The target is a type II toxin-antitoxin system RelE/ParE family toxin from Parabacteroides, possibly just one domain of it.

Target sequence: MDEIRIKWLPKAVGHIDDHCAFLAEKNEKAAYELYITLVKSADIFYTFPQAGPVEPLLADMPECFRSLVVNGHYKLVYTVKECLIEIHAVWDCRQDTLRLKQVLER

Starting nanobody, numbered sequentially along the chain: QVQLVESGGGLVQAGGSLRLSCAASGSKISLYDVGWYRQAPGKQRDFLAVILSDGNTQYADSVKGRFTISRDNAKNTAYLQMNSLKVEDTAVYYCAAQRSLRKTKAYWGQGTQVTVSS

Predicted structure:
């Protein structure tokens, strides 16, 4: 049968790298732990692709983005297409929503 | 590894309520993201609800407001409270669990039949 596949889009990988690089300037161990946590948080989608609600702040976009809060203030922003989970962004919830839409539209 | 056994299914009239239980053994249920699916004959398995190890919950739109997922860590059991049942809720209900923050296989119960009569 069809298996769930998780694809991290290059920009989402870049978001992880940026978040972790910023933290590593102050605490390299915490940056490593953040990296592991962000990457591993997507594993829930192998069993529960709908674990993140449809994101209300992106409801006017046609892709039907979902989001899952990780580590208190990061969001994995993703789509579900049959068995393919695409991670489009890793977003700090404290940042402006308009900027998130611009990143997703590119 | 965890083993899951569902119970609480049966025959109920439309408008009635049932509470399903998912008893876990072999591991602490608090370490898992736990959810419920259902499958009617000839249909694909439908997501219903999930409770994350941190306590956050998410529901399918079709059951929001009628179903409530919960977990009792002391009894090592997850629950699905089903209210205002409809004939279209008739299905086999499955509990599923995946270790939180780990890439492991999903663990599934054997299922419990719920039949809603009009």
């Amino acid at each position: 049968m069809d298996e769930i596949r998780i694809k991290w889009l290059p920009k989402a990988v870049g978001h992880i790298d940026d978040h972790c690089a910023f933290l590593a300037e102050k605490n390299e161990k915490a940056a490593y732990e953040l990296y592991i946590t962000l990457v591993k948080s997507a594993d829930i989608f192998y069993t529960f692709p709908q674990a993140g609600p449809v994101e209300p702040l992106l409801a006017d976009m046609p892709e039907c983005f979902r989001s899952l809060v990780v580590n208190g203030h990061y969001k994995l922003v993703y789509t579900v297409k049959e068995c393919l989970i695409e991670i489009h962004a890793v977003w700090d919830c404290r940042q402006d929503t308009l900027r998130l839409k611009q990143v997703l539209e590119r | 590894q965890v083993q899951l056994v569902e119970s609480g299914g049966g025959l109920v009239q439309a408008g009635g309520s049932l509470r399903l239980s998912c008893a876990a053994s072999g591991s602490k249920i608090s370490l898992y993201d736990v959810g419920w699916y259902r499958q009617a004959p000839g249909k694909q398995r439908d997501f219903l609800a999930v409770i994350l190890s941190d306590g956050n919950t998410q529901y399918a739109d079709s059951v929001k407001g009628r179903f409530t997922i919960s977990r009792d860590n002391a009894k090592n059991t997850a629950y699905l409270q089903m209210n205002s049942l409809k004939v279209e809720d008739t299905a086999v209900y499955y509990c599923a669990a995946q270790r939180s923050l780990r890439k492991t296989k999903a663990y599934w119960g054997q299922g419990t039949q719920v039949t809603v009569s009009s």

All structures and changes in binding described here are predicted, not measured.

What happens with the nanobody swaps G35A and A106T, where G35 in CDR1 grazes the target's F48 and A106 in CDR3 rests on its T47?

Prediction: Computed binding goes down sharply, and no reliable pose emerges. Both swaps add bulk, perhaps where there is little room.

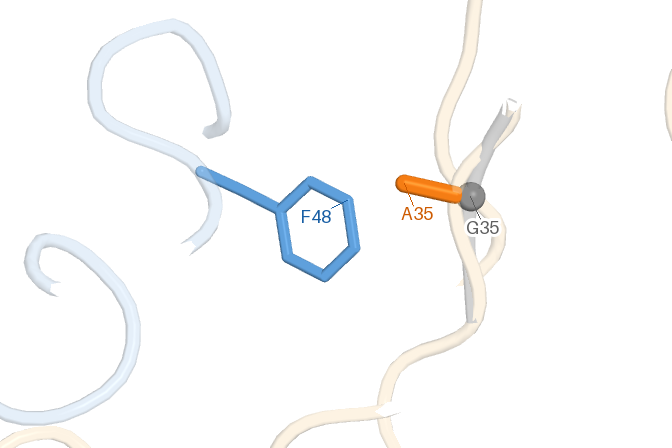
G35A overlaid on the earlier pose near F48, with the old side chain gray, the new one orange and target residues blue. Only one of the repeated predictions is pictured each time, with dashes for its possible hydrogen bonds; the description keeps to bonds found in a majority of the models.

How do Q58F and Q98K fare? Q58 in CDR2 touches the target's A51 and P53, while Q98 in CDR3 hydrogen-bonds to its T47 and the backbones of D43 and T47.

Prediction: The variant comes out far behind, without a trustworthy pose. Lysine cannot accept hydrogen bonds as glutamine does, which may contribute.

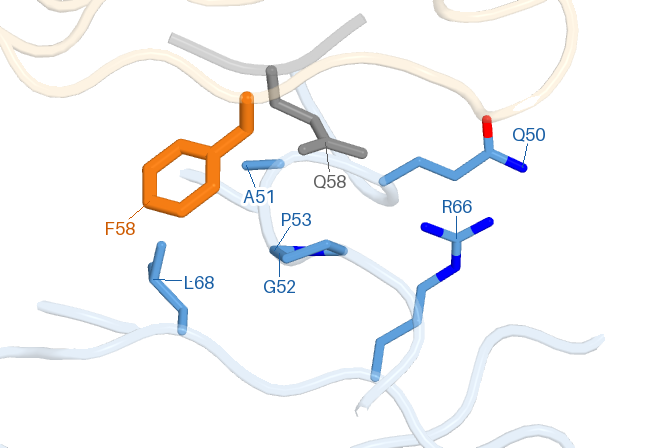
Q58F near target residues A51, P53 and L68.

What about D33L, at a CDR1 position touching the target's I44, with L101Y, where CDR3 meets its K40 and S41?

Prediction: The modelled interface deteriorates badly. L33 adds contact with F48, but Y101 keeps only S41, and the binder's L52 loses I44. Larger side chains may disturb the neighboring packing.

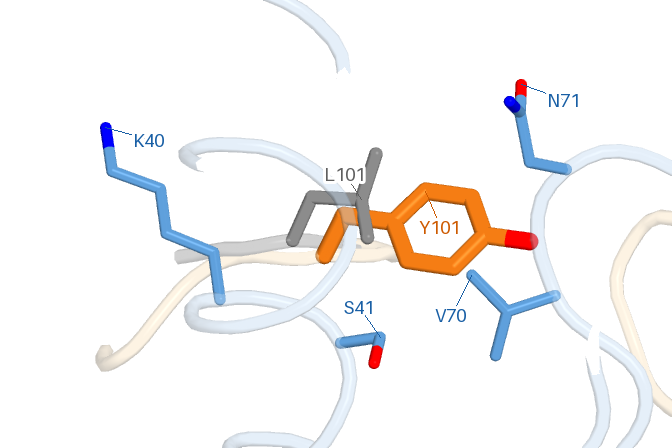
L101Y beside target residues K40 and S41.

Suppose D33, against the target's I44, becomes asparagine (D33N), and N56T alters a CDR2 position with no lasting contact?

Prediction: Predicted affinity increases, making this the baseline. N33 still touches I44 and T56 stays clear, although the binder's Q98 loses its hydrogen bonds to T47. Removing a charge beside hydrophobic I44 may help, but neither swap is tested alone.

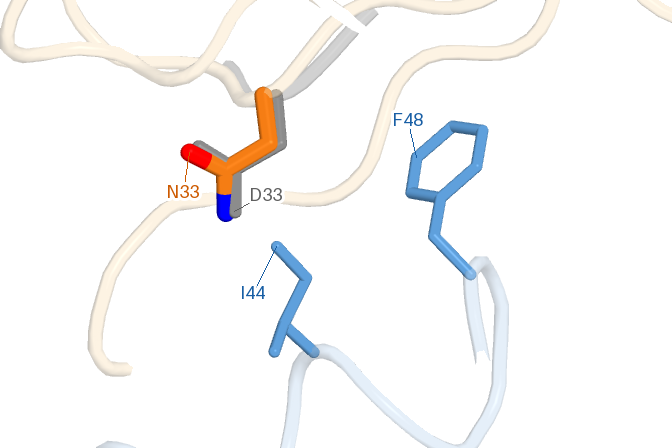
D33N beside target residues I44 and F48.

What follows from G35L, at the glycine skimming the target's F48, and L101I, at the leucine against its K40 and S41?

Prediction: The variant is far inferior by the score and has no dependable pose. Leucine may be too large for the glycine's space.

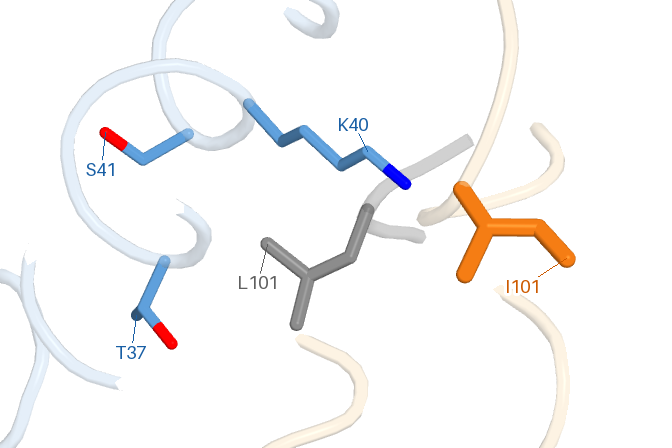
L101I near target residues T37, K40 and S41.

And if L101I, at that same K40 and S41 contact, accompanies L52F, where CDR2 leans on the target's I44?

Prediction: Computed binding goes down. F52 reaches A51 and L68 as well as I44, and the binder's Q98 regains a hydrogen bond to T47, but I101 loses S41. Isoleucine's branching may suit the loop poorly.

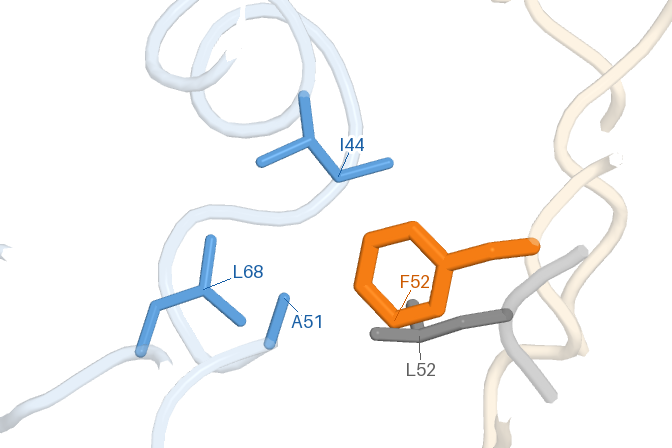
L52F among target residues I44, A51 and L68.

What do N33F and A106G do, given that N33 touches the target's I44 and A106 its T47?

Prediction: The variant comes out behind. F33 adds F48 and the binder's Q98 recovers its T47 hydrogen bonds, while G106 scarcely reaches T47 and L101 loses S41. Giving up alanine's methyl group may cost useful packing.

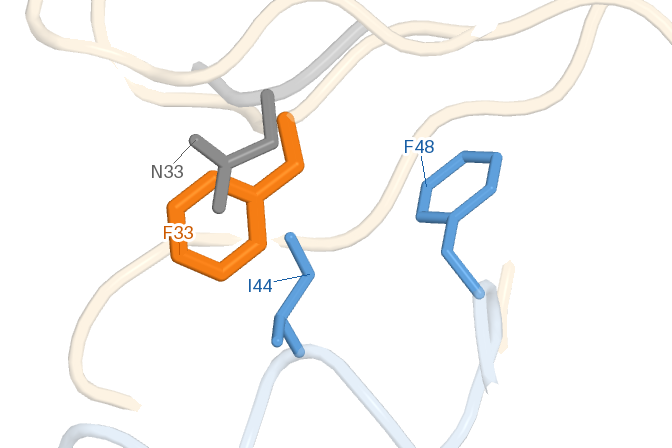
N33F beside target residues I44 and F48.

How does CDR3 respond to R99H and K103P, when R99 has no regular contact and K103 lies against the target's D43 and Y46?

Prediction: The modelled interface improves, and both swaps join the baseline. P103 keeps those contacts, and H99 makes no lasting ones. The binder's F47 gains A51, Q58 trades P53 for L68, and Q98 hydrogen-bonds to T47, while V50 loses A51 and L101 loses K40. Proline may stiffen the loop usefully, though R99H could matter too.

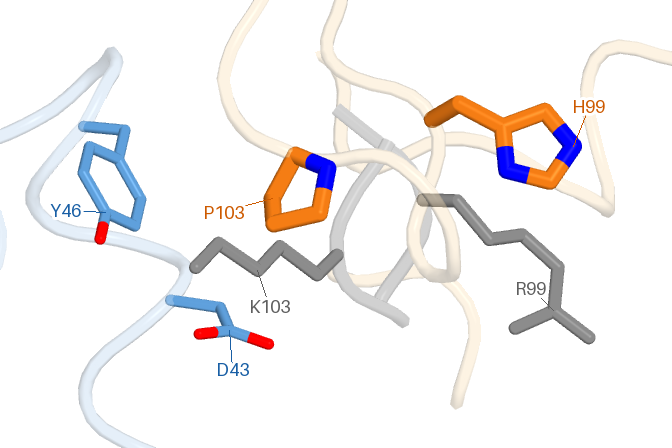
K103P and R99H, with target residues D43 and Y46.

What comes of G35I and A96I, where G35 brushes the target's F48 and A96 in CDR3 sits against it?

Prediction: Predicted affinity decreases steeply. I35 meets I44 and T47, and I96 meets T47 and F48, but the nanobody moves, breaking the hydrogen bond from its framework Y37 to the T47 backbone. The isoleucines probably crowd the space F48 occupied.

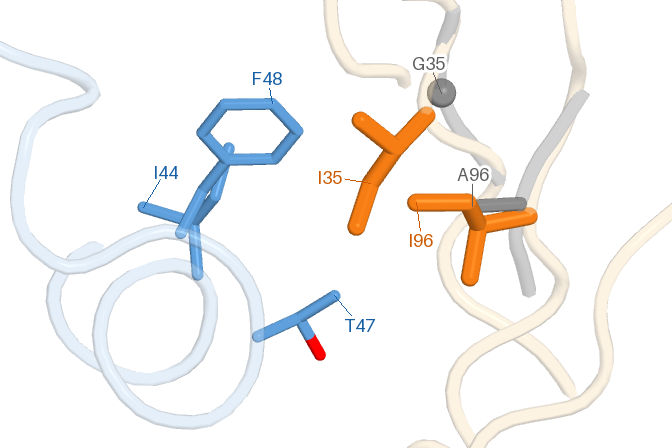
A96I and G35I, with the designs superimposed, near target residues I44, T47 and F48.

What is the effect of L52M, at the contact with the target's I44, plus S53T, whose serine has no steady partner?

Prediction: Computed binding is essentially unchanged, so the baseline stays. M52 only grazes I44 and L68, and T53 stays clear, suggesting some tolerance here.

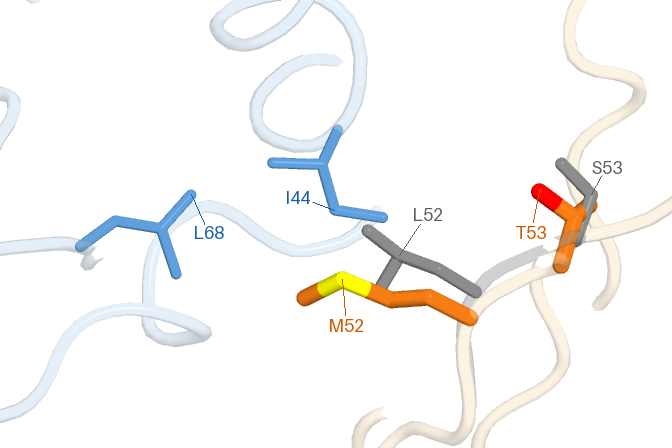
L52M and S53T, with target residues I44 and L68.

What if L52, still against the target's I44, takes the swap L52F alongside S100T, at a CDR3 position without consistent contact?

Prediction: This variant is superior by the score and becomes the baseline. F52 touches I44, and T100 finds no partner, so the contacts do not explain the gain. L52F fell behind earlier, so its companion swap or the altered CDR3 may matter.

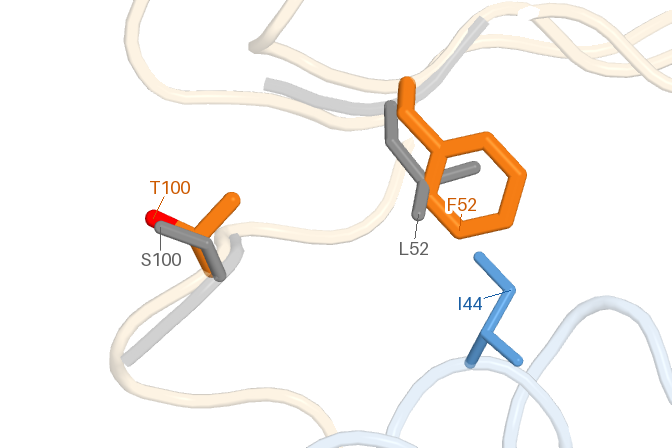
L52F and S100T, with target residue I44.

How about G35A, at the edge of the target's F48, with Q58E, where glutamine now touches its A51 and L68?

Prediction: The modelled interface deteriorates. A35 presses on F48 and E58 keeps only L68, while the binder's F47 loses F48 and Y37 loses its backbone hydrogen bond. Even a methyl may crowd F48, and a charge may suit the nonpolar patch poorly.

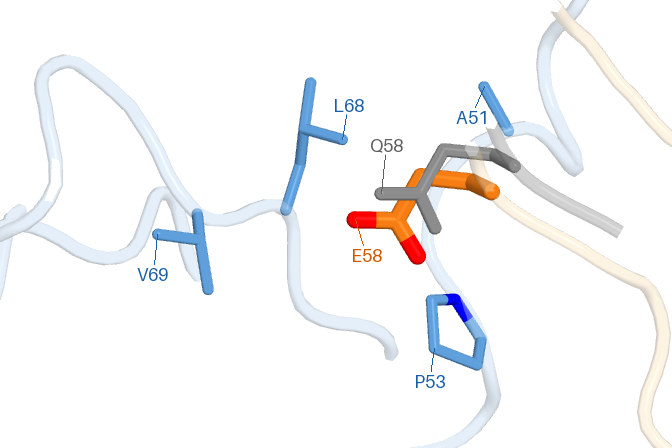
Q58E near target residues A51, P53 and L68.

What do V50F and Q58F bring to CDR2, where V50 touches the target's F48 and Q58 its A51 and L68?

Prediction: Predicted affinity decreases. F50 meets I44 and F48, and F58 meets I44, L68 and V70, but the binder repositions and loses Y37's hydrogen bond. The two rings may be too bulky for the previous fit.

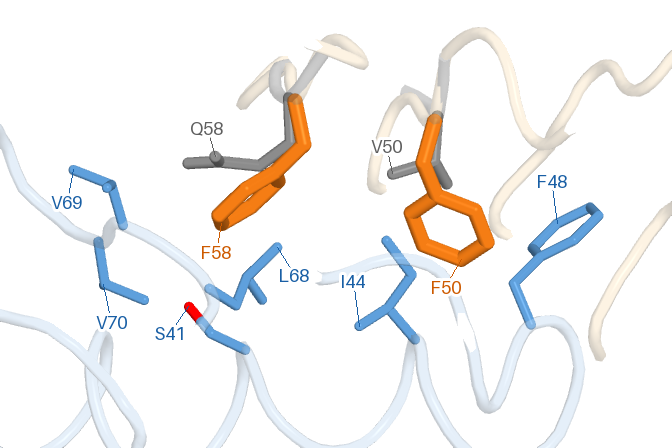
Q58F and V50F, with the designs superimposed, near target residues I44, F48, L68 and V70.

What happens with N33K, against the target's I44, and T104R, where CDR3 touches its Y46?

Prediction: Computed binding goes down. Both contacts persist and R104 adds a hydrogen bond to Y46, while the binder's Q58 loses A51. A charge beside I44 may again be unwelcome.

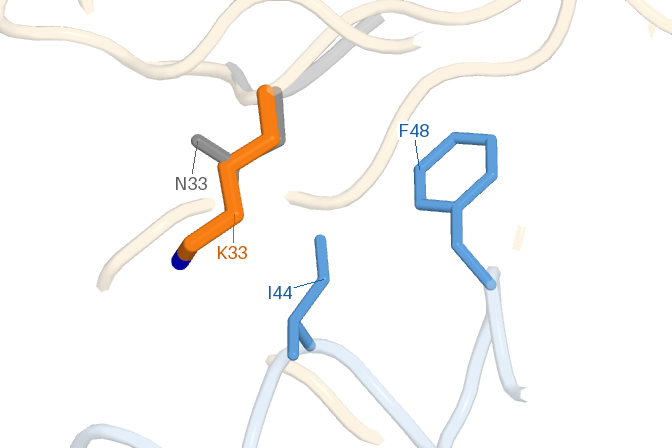
N33K beside target residues I44 and F48.

How do Q58I and Q98N compare? Q58 touches the target's A51 and L68, while Q98 rests on its T47 and hydrogen-bonds to the D43 backbone.

Prediction: The variant comes out behind. N98 preserves both interactions, but I58 loses L68. The shorter side chains may reach their partners less comfortably.

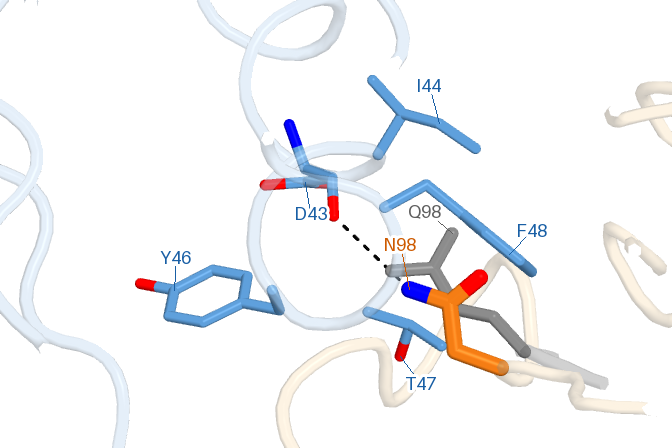
Q98N near target residues D43, Y46 and T47.

What results from Q58F, over the target's A51 and L68, together with A106V, against its T47?

Prediction: The variant is far inferior by the score. Both residues keep the same partners, so the contacts offer no explanation, though added bulk could strain the fit.

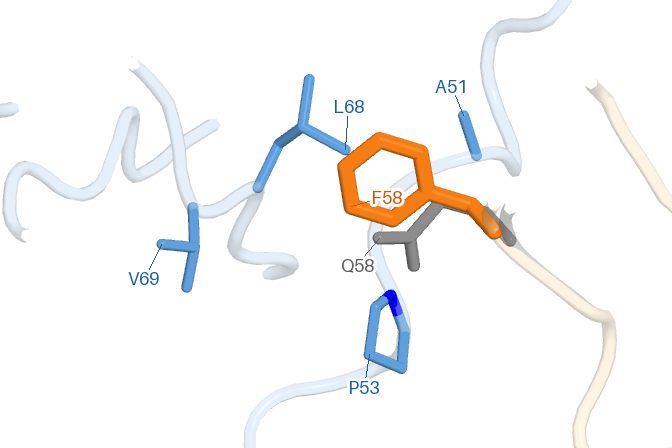
Q58F near target residues A51, P53 and L68.

What about A96V, against the target's F48, with Q98F, at the glutamine that touches its T47 and bonds to the D43 backbone?

Prediction: Predicted affinity decreases drastically, leaving no credible pose. Phenylalanine cannot supply that hydrogen bond, and valine may crowd F48.

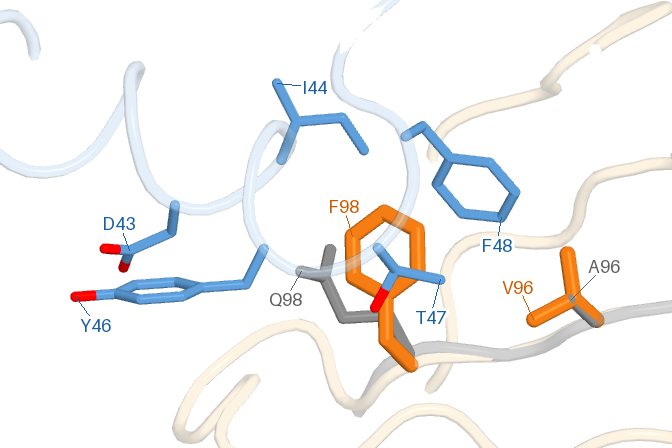
Q98F and A96V overlaid on the earlier pose near target residues D43, T47 and F48.

What do V34P and V50A do, where V34 in CDR1 just reaches the target's F48 and V50 rests against it?

Prediction: Computed binding goes down sharply, although both contacts survive and the binder's Q98 gains I44. Proline may distort the strand, and alanine may cover F48 less fully.

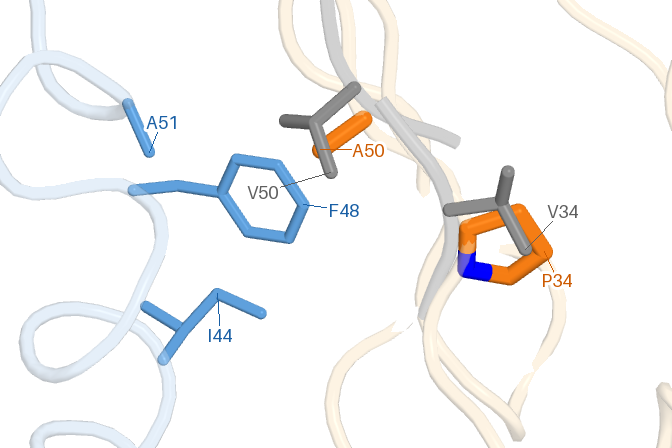
V50A and V34P near target residues I44, F48 and A51.

The best design carries D33N, L52F, N56T, R99H, S100T and K103P. It comes out far ahead of the start in the prediction, with a confidently modelled interface.

Final sequence: QVQLVESGGGLVQAGGSLRLSCAASGSKISLYNVGWYRQAPGKQRDFLAVIFSDGTTQYADSVKGRFTISRDNAKNTAYLQMNSLKVEDTAVYYCAAQHTLRPTKAYWGQGTQVTVSS

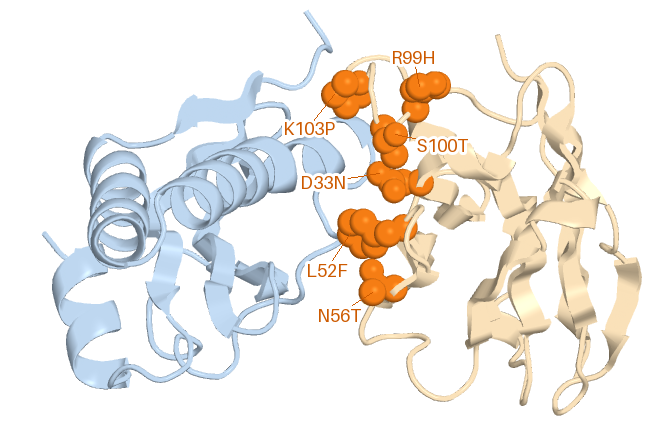
The final complex, with the target pale blue, the binder pale orange and changed side chains as orange spheres.

The predictions favor a binder that cradles the target's F48 with Y37, F47, V50 and a small A96, while G35 leaves room. They favor neutral N33 and hydrophobic F52 against the target's I44, and glutamine at 58 over its A51 and L68. The binder's Y37 and Q98 supply hydrogen bonds to the target backbone at T47 and D43, respectively. In CDR3, P103 and T104 cover the target's Y46, and alanine at 106 fits against its T47.

Because swaps come in pairs, these preferences are inferences. The predictions discourage enlarging binder positions 35 or 96, replacing Q58, Q98 or A106, and placing a charge or a large hydrophobic group at 33. Extra contacts are a poor guide here, especially when they come at the cost of Y37's hydrogen bond.